The starting design is an antibody Fv whose heavy chain (HC) and light chain (LC) loops sit against the strands and loops of a small, acidic target. The target sequence comes from the dihydrolipoamide acyltransferase component of the branched-chain alpha-keto acid dehydrogenase complex of Pseudonocardia.

Target: MSTDIVMPQLGLTMETGILTGWLVQEGATVAQDDPVAEISTDKVEHELVAPADGVITILRPADDEAELPVGTVLARLN

Starting design: VH: QVQLQQPGAELVKPGASVKLSCKASGYTFTSHAMHWVKQRPGRGLEWIGRIFPNTDLTKYNEKFKSKATLTVDKPSSTAYMQLSSLTSEDSAVYYCARILTGSILIFAYWGQGTTLTVSS VL: QAVVTQESALTTSPGETVTLTCRSSTGAITEDDSVNWVQEKPDHLFTGLIGGISNRAPGVPARFSGSLIGDKAALTITGAQTEDEAIYFCALFENRIWVFGGGTKLTVL

Here is the predicted structure of the unmutated complex.
């Protein structure tokens, strides 16, 4: 069973976010709550953590120019 | 212990370039962005930009886009900032800084700074 | 680019409560903003104090607290100590970059 890592809603009015960086490499083994990525909006920089233990498969590259809808799958834990 | 080691001083001539270093230790270098900050007396701090070592993805303050170039050397866990076409306005203390992670982002870890003097 | 404004200097005494403020030129600072407070002591010694609005970094004394006061972010030192004499910078994440204020020189006499 895999677990998706998605673009979260950081505020009530947030519709998109930017994936600014990956803090782990493809195929890394992570534990629940390990930092895995940084995301931002115009006013917030925020750290995403792993929702569970697993091996990460990165599905989207970091890109300071791409706005991603809330709910976009960024990576998967297996 | 997270440590960011910078040379104390650099003296360079106008028109030259300089490459400032920041040697990181005490953490996994590729797991955190490295930020760079300029300080001039009476002018506060200016955020220059940051780089993610595992992807080389950079973001710059627009003010510094034509002045600064950020790079990393992963094997040595060292971040670099090259400053080009130096003028007296570039004389400043330059810091590398790393954010403490764990859901709340804090500029917790700073190098001691490199004092750059651009002098004829 | 946003301008972040702080008091240039404040003077307090040991045991007093002092509040430093941080204002953005682009609008009110709210709970939806990323704000940092950092302390500079002599010999370029920087320490991160506060992230978010009010979250203290590990090891930072409890006398340091962050808050919102009206449209501004605030750093309050409750029971200032002589070792709190320093320059205090706030930083805002604004239009996808970090913008620092000019710094407040706090003197404790």
């Amino acid at each position: 069973m895999s677990t998706d890592i998605v673009m979260p809603q950081l505020g009530l009015t947030m519709e998109t976010g930017i994936l600014t960086g990956w803090l782990v490499q493809e195929g890394a083994t992570v534990a629940q709550d390990d930092p895995v990525a940084e995301i931002s909006t115009d006013k917030v920089e925020h750290e995403l953590v792993a929702p569970a233990d697993g091996v990460i498969t990165i599905l989207r590259p970091a890109d300071d120019e791409a706005e991603l809808p809330v709910g976009t799958v960024l990576a998967r834990l297996n | 212990q997270v440590q960011l080691q910078q040379p104390g001083a650099e003296l360079v001539k106008p028109g030259a370039s300089v490459k400032l270093s920041c040697k990181a230790s005490g953490y996994t270098f590729t797991s955190h962005a490295m930020h760079w900050v300029k300080q001039r007396p009476g002018r506060g701090l200016e955020w220059i930009g940051r780089i993610f070592p595992n992807t080389d993805l950079t973001k710059y303050n627009e003010k510094f886009k034509s002045k600064a170039t950020l790079t990393v050397d992963k094997p040595s866990s060292t971040a670099y900032m090259q400053l080009s076409s130096l003028t007296s306005e570039d004389s400043a203390v330059y810091y590398c800084a790393r954010i403490l992670t764990g859901s709340i982002l804090i500029f917790a870890y700073w190098g001691q700074g490199t004092t750059l003097t651009v002098s004829s | 680019q946003a301008v972040v404004t702080q008091e240039s200097a404040l003077t307090t005494s040991p045991g007093e409560t002092v509040t430093l403020t941080c204002r953005s030129s682009t609008g009110a600072i709210t709970e939806d903003d990323s704000v940092n407070w950092v302390q500079e002591k002599p010999d370029h010694l920087f320490t991160g104090l506060i992230g978010g609005i009010s979250n203290r970094a590990p090891g930072v004394p409890a006398r340091f607290s962050g808050s919102l006061i009206g449209d501004k972010a605030a750093l309050t030192i409750t029971g200032a100590q002589t070792e709190d004499e320093a320059i205090y910078f706030c930083a805002l994440f604004e239009n996808r970059i970090w913008v620092f204020g000019g710094g407040t020189k706090l003197t404790v006499l």

Numbering is sequential along each chain, and residues without an HC or LC prefix belong to the target. The second HC loop covers Thr20, Gly21 and Leu23 and reaches Asp64, while the third lies along Glu45 to Glu47. The LC holds the stretch from Ser40 to Glu45, partly through backbone hydrogen bonds.

All structures and binding effects here are computed, and none has been tested in the laboratory. Each trial is compared with the parent, the best design up to that point.

The first trial pairs HC Gly102Pro with LC Phe93Tyr. The glycine makes a backbone hydrogen bond to Glu47, and the phenylalanine rests against Ser40 and Asp42 through Glu45. The pair is predicted to weaken binding. Proline, which has no backbone NH to donate, touches Pro35, Glu47 and Val49 but loses the bond. The tyrosine gives up Asp42, and three hydrogen bonds to the target's backbone vanish elsewhere. Either swap could be responsible.

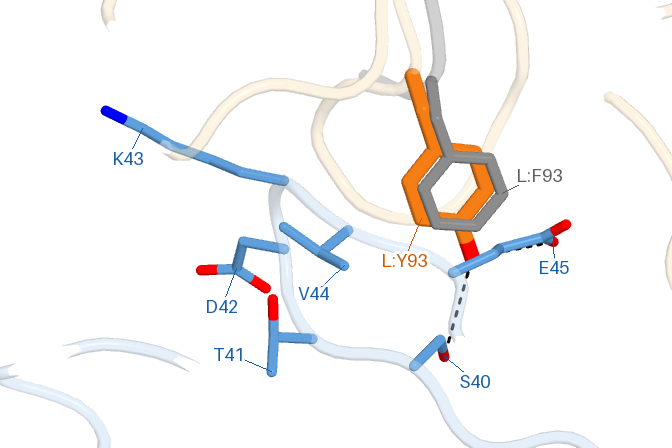
LC Phe93Tyr beside Ser40 through Glu45, with the old side chain in gray, the new one in orange and target residues in blue. Each close-up shows one of several predicted models, with close polar atoms joined by dashes; some don't hold up in repeat predictions, and the text doesn't count them.

Trial 2 combines HC Phe52Tyr and HC Gly102Tyr. The phenylalanine lies over Thr20, Gly21, Leu23 and Glu38, and the glycine has its backbone bond to Glu47. These swaps are predicted to strengthen binding, and the design becomes the parent. HC Tyr52 keeps the ring contacts and adds hydrogen bonds to Thr20 and Glu38, while HC Tyr102 preserves the existing bond. A hydroxyl finding polar partners at the ring's edge is a plausible source of the gain, though this trial cannot separate the swaps.

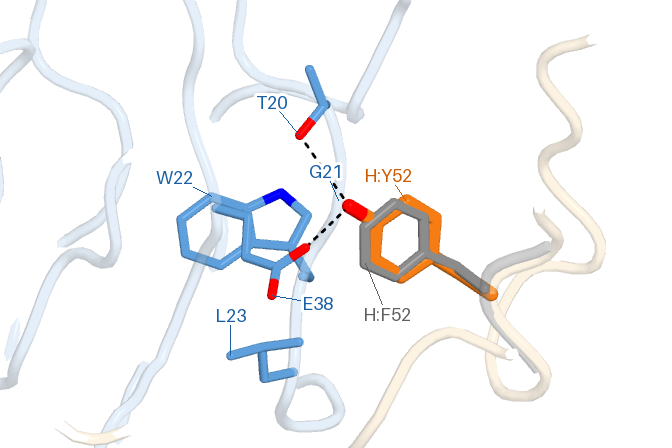
HC Phe52Tyr among Thr20, Gly21, Trp22, Leu23 and Glu38.

In trial 3, LC Ser34Tyr replaces a serine that bonds backbone to backbone with Lys43 and also hydrogen-bonds to the backbone of Glu45. Binding is predicted to weaken sharply. The tyrosine keeps the Lys43 bond and touches Val44, but the Glu45 bond goes, as does the backbone bond between LC Arg96 and Asp42. A hydroxyl at the far end of a ring probably cannot reach the partner that serine's does.

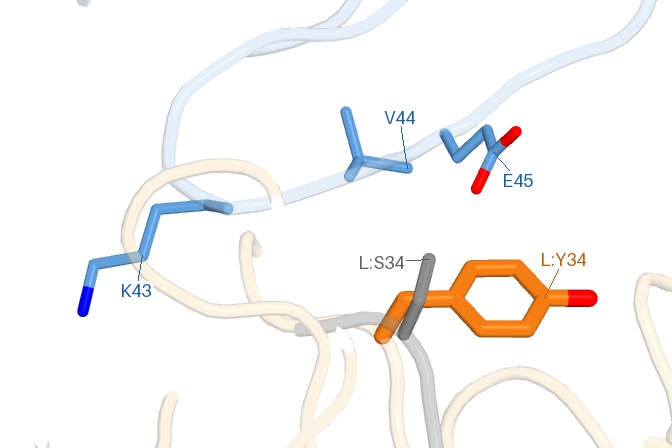
LC Ser34Tyr next to Lys43, Val44 and Glu45.

Trial 4 makes HC Tyr102Lys and LC Ser34Thr, changing residues that hydrogen-bond to Glu47 and to Lys43 and Glu45, respectively. The prediction is weaker binding. All three bonds survive and the lysine adds contact with Pro35, although LC Asp33 no longer nestles against Lys43. Threonine's extra methyl may fit poorly, but the contacts offer no clear explanation and the lysine may share the blame.

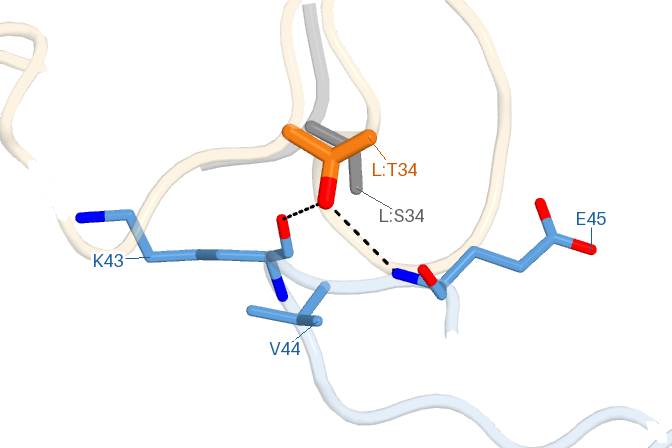
LC Ser34Thr with Lys43, Val44 and Glu45.

Next come HC Arg50Ser and LC Asp32Ser. The arginine forms a salt bridge with Asp64, whereas the aspartate only grazes Lys43 and Val44. Together they are predicted to weaken binding greatly. The modelled complex no longer settles into a reliable arrangement, so no new contacts can be assigned. Losing the salt bridge seems the likelier cause, since the aspartate had little to lose.

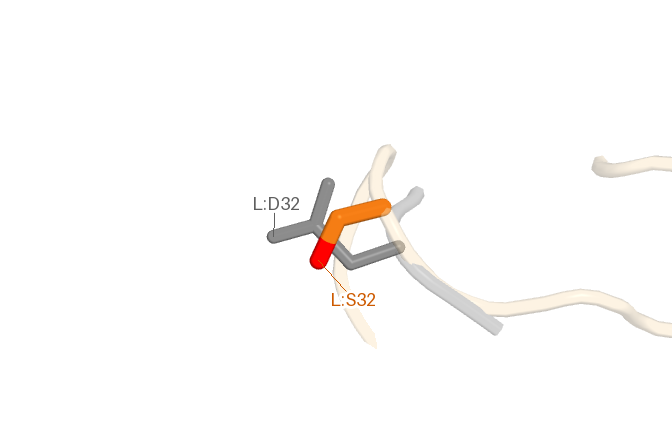
LC Asp32Ser, with no target residue near enough to draw.

Trial 6 is HC Thr101Ser, at a threonine that touches and hydrogen-bonds to Glu47. Predicted binding is essentially unchanged, and the parent stays. The serine only skims Pro35 and Glu47, while LC Glu94 picks up a salt bridge with Lys43. Either the threonine's contacts are worth little or the new bridge offsets their loss.

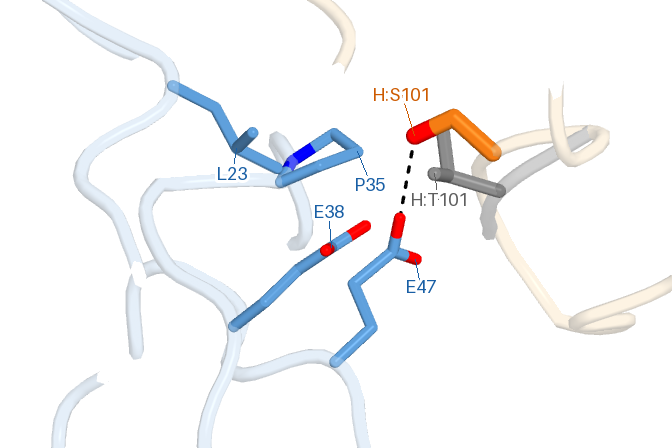
HC Thr101Ser near Leu23, Pro35, Glu38 and Glu47.

In trial 7, LC Ser34Ala removes the hydroxyl from the serine that bonds to the backbones of Lys43 and Glu45. This is predicted to weaken binding by a wide margin. Alanine retains the Lys43 bond and touches Val44 but cannot make the Glu45 bond. Since a small replacement fares as poorly as tyrosine, bulk alone is an unlikely explanation, and the missing hydrogen bond is the common thread.

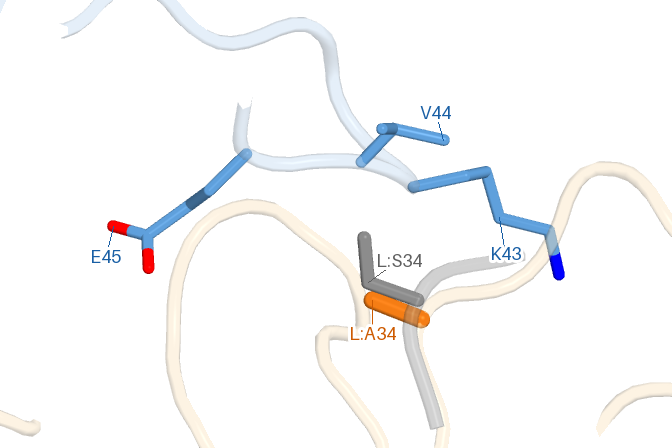
LC Ser34Ala alongside Lys43, Val44 and Glu45.

Trial 8 makes LC Asp33Asn, where the aspartate leans on Lys43 and forms a salt bridge with it. The swap is predicted to strengthen binding and is carried forward. The asparagine merely brushes Lys43 and Val44. The hydrogen bond from HC Thr101 to Glu47 and a bridge from LC Arg96 to Asp42 also disappear, so the contacts do not explain the gain. Perhaps shedding a negative charge this close to an acidic surface outweighs an exposed salt bridge.

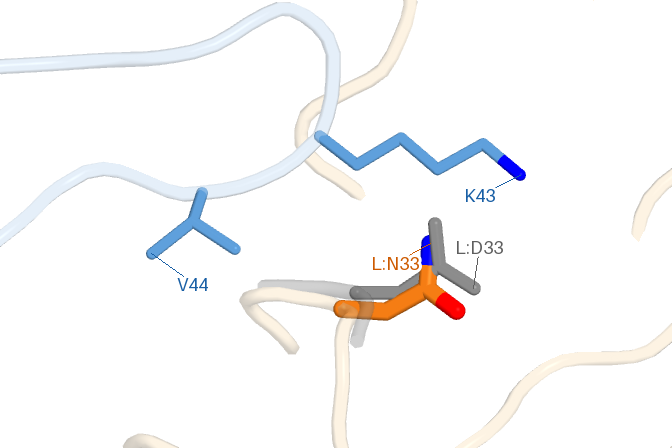
LC Asp33Asn beside Lys43 and Val44.

Trial 9 joins HC Thr101Asn to LC Glu94Arg. In this parent the threonine rests on Pro35, and the glutamate lies at the fringe of Asp42 and Lys43. Modelled binding weakens. The asparagine touches and hydrogen-bonds to Glu47, while the arginine makes only glancing contact with Asp42. Nothing here clearly accounts for the loss, but an added bond and a more positive charge evidently do not guarantee a gain.

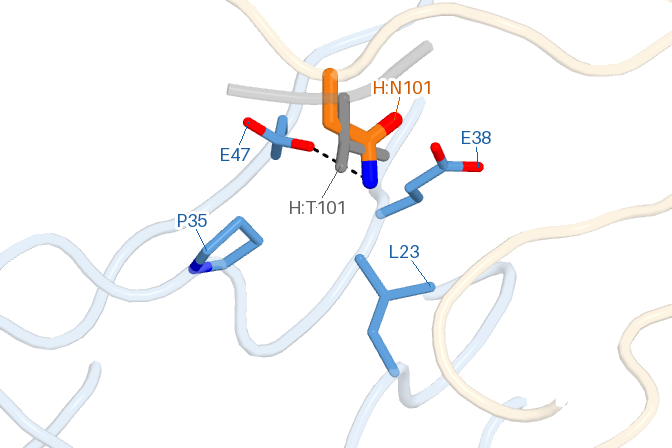
HC Thr101Asn near Leu23, Pro35, Glu38 and Glu47.

Trial 10 tries LC Ser34Tyr on the present parent, whose serine touches Val44 and bonds to the backbones of Lys43 and Glu45. Binding is again predicted to weaken severely. The tyrosine keeps only the Val44 contact, and across the interface HC Tyr52 loses its bond to Thr20. The large ring probably disturbs the seating of the Fv as well as removing the local bonds.

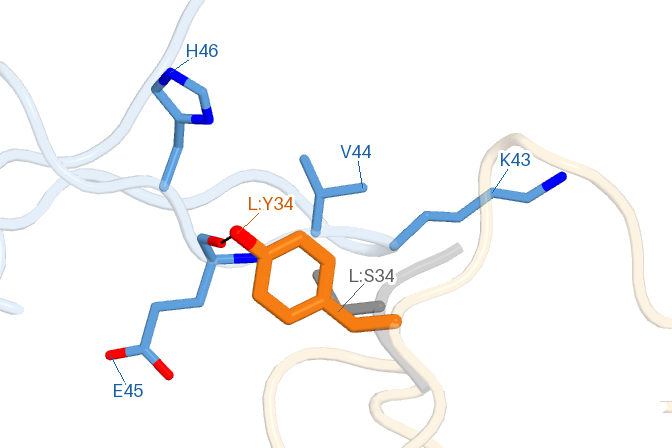
LC Ser34Tyr with Lys43 through His46.

Trial 11 brings HC Thr30Ser and HC Tyr52Val. The threonine scarcely reaches Gln25, while the tyrosine covers Thr20, Gly21 and Glu38 and hydrogen-bonds to Thr20 and Glu38. The pair is predicted to weaken binding drastically. The serine just grazes Leu23, and the valine makes only faint contact with Trp22, Leu23 and Glu38. HC Leu57 and HC Lys59 also come away from Asp64. Valine is the likelier culprit, having neither a flat ring to lay over Gly21 nor a hydroxyl.

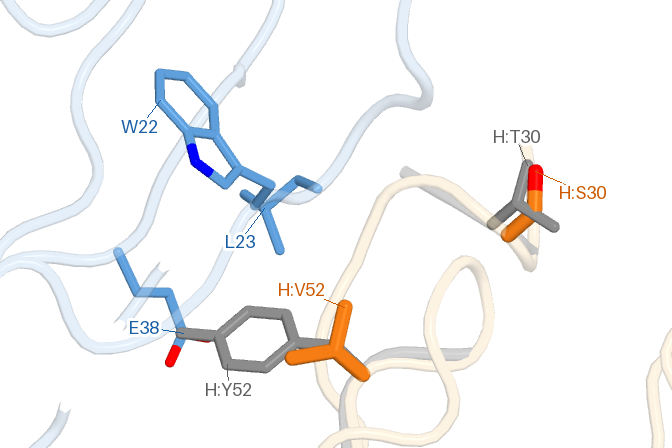
HC Tyr52Val and HC Thr30Ser with Trp22, Leu23 and Glu38, the old binder overlaid on the new pose.

Trial 12 combines HC Asn54Val with HC Thr58Ala. The asparagine hydrogen-bonds to the backbone of Trp22, and the threonine has only marginal contact with Asp64. Stronger binding is predicted, and both swaps enter the parent. The valine trades the bond for close contact with Trp22, Leu23, Val24 and Gln25, the alanine stays peripheral, and LC Arg96 regains its bridge to Asp42. A nonpolar side chain plausibly suits this largely hydrophobic stretch, although neither swap is tested alone.

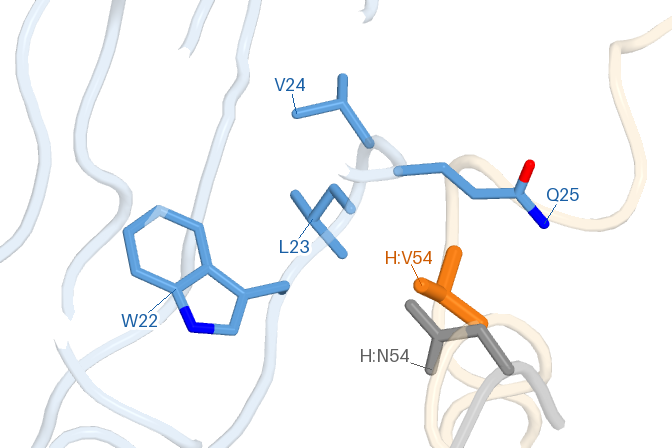
HC Asn54Val against Trp22, Leu23, Val24 and Gln25.

Trial 13 makes HC Lys59Glu and HC Tyr102Leu. The lysine lies against Asp64, and the tyrosine touches Pro35 while its backbone bonds to Glu47. These swaps are predicted to weaken binding. The glutamate touches Thr20 and puts a negative charge beside Asp64, and HC Arg50 shifts its salt bridge from Asp64 to Glu45. The leucine loses the Glu47 bond. Charge repulsion and the missing bond could both contribute.

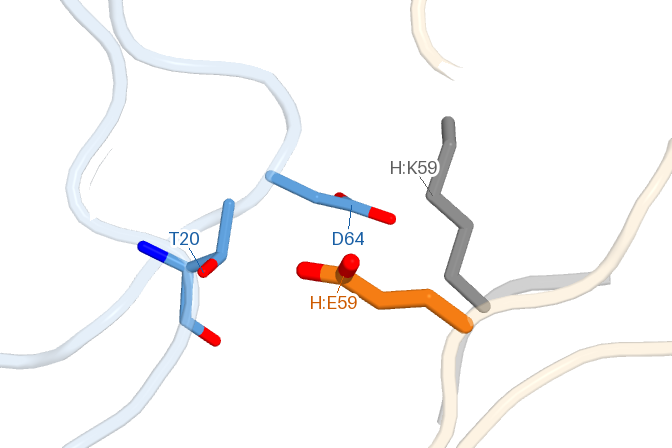
HC Lys59Glu near Thr20 and Asp64.

Trial 14, HC Asp56Gly, changes a residue with no lasting target contact. Predicted binding holds level, and the swap is not kept. Glycine makes no steady contact either, which suggests that removing a negative charge does little away from the target's surface.

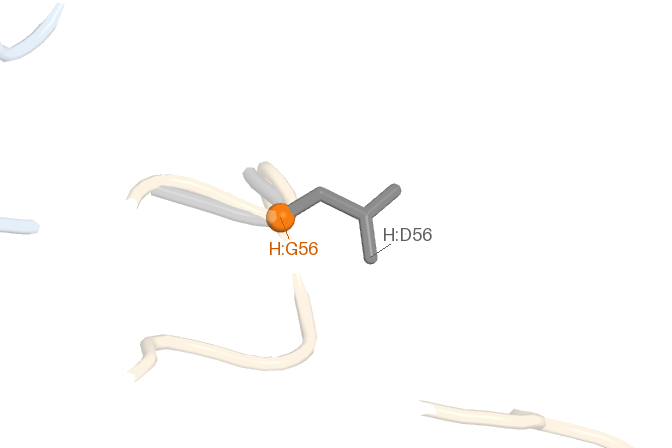
HC Asp56Gly, with no target residue within drawing range.

Trial 15 pairs HC Thr101Ser with HC Tyr102Gly. The threonine rests against Glu47, and the tyrosine has its Pro35 contact and backbone bond to Glu47. The models show no appreciable change in binding, so the parent stands. The serine makes only light contacts, and the glycine keeps the bond. The backbone seems to matter more here than the ring.

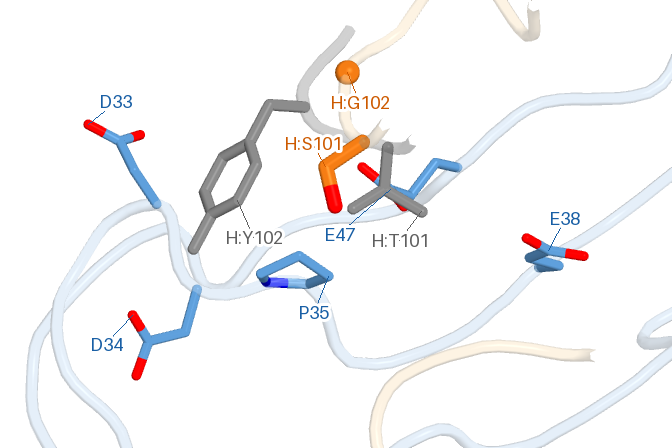
HC Tyr102Gly and HC Thr101Ser with Asp33, Asp34, Pro35, Glu38 and Glu47.

Trial 16 combines HC Asp56Gly, at the aspartate without a steady partner, and HC Tyr102Gly, at the tyrosine meeting Pro35 and Glu47. Binding is predicted to stay about the same, and neither swap is kept. Glycine again preserves the Glu47 bond. Since the aspartate swap is neutral alone, the ring looks dispensable, which points to HC Tyr52 as the source of the gain in trial 2.

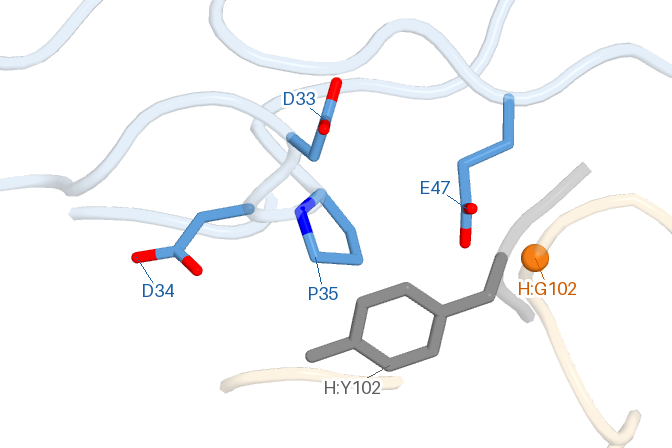
HC Tyr102Gly near Asp33, Asp34, Pro35 and Glu47.

Trial 17 is HC Arg50Tyr, replacing the arginine that forms a salt bridge with Asp64. It is predicted to weaken binding steeply. The tyrosine only brushes Thr20, Glu45 and Asp64, and a new bridge from HC Lys59 to Asp64 does not compensate. Together with trial 5, this suggests that the position needs a long, positively charged side chain.

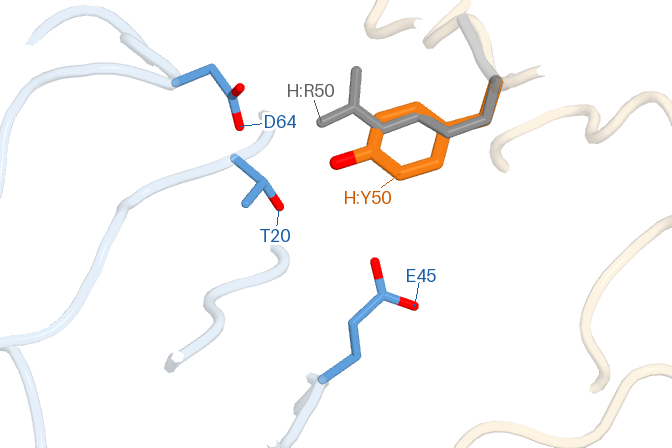
HC Arg50Tyr among Thr20, Glu45 and Asp64.

The best design is therefore the one from trial 12, carrying HC Phe52Tyr, HC Asn54Val, HC Thr58Ala, HC Gly102Tyr and LC Asp33Asn. Its interface is modelled with confidence, and it is predicted to bind far more strongly than the start.

Final design: VH: QVQLQQPGAELVKPGASVKLSCKASGYTFTSHAMHWVKQRPGRGLEWIGRIYPVTDLAKYNEKFKSKATLTVDKPSSTAYMQLSSLTSEDSAVYYCARILTYSILIFAYWGQGTTLTVSS VL: QAVVTQESALTTSPGETVTLTCRSSTGAITEDNSVNWVQEKPDHLFTGLIGGISNRAPGVPARFSGSLIGDKAALTITGAQTEDEAIYFCALFENRIWVFGGGTKLTVL

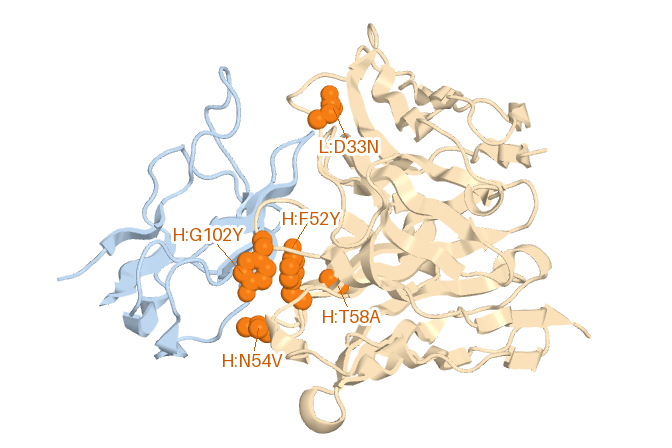
The whole final complex, with the target in pale blue, the binder in pale orange and side chains that differ from the start as orange spheres.

For this target, the predictions favor three anchors: HC Arg50 paired with Asp64, HC Tyr52 lying over Gly21 and bonding to Thr20 and Glu38, and LC Ser34 bonding to the backbones of Lys43 and Glu45. They also favor neutral asparagine over aspartate at LC position 33 and, less certainly, a compact nonpolar side chain at HC position 54. HC position 102 accepts tyrosine or glycine, both of which keep the backbone bond to Glu47, and HC position 101 accepts threonine or serine. LC Phe93, LC Asn95, LC Arg96 and LC Trp98 hold the stretch from Ser40 to Glu45 in the final model, though none is tested alone.

The predictions argue against removing the charge at HC position 50, shrinking the ring at HC position 52 or replacing LC Ser34. On the evidence of paired swaps, they also discourage an acid beside Asp64 and side chains at HC position 102 that cost the backbone bond to Glu47.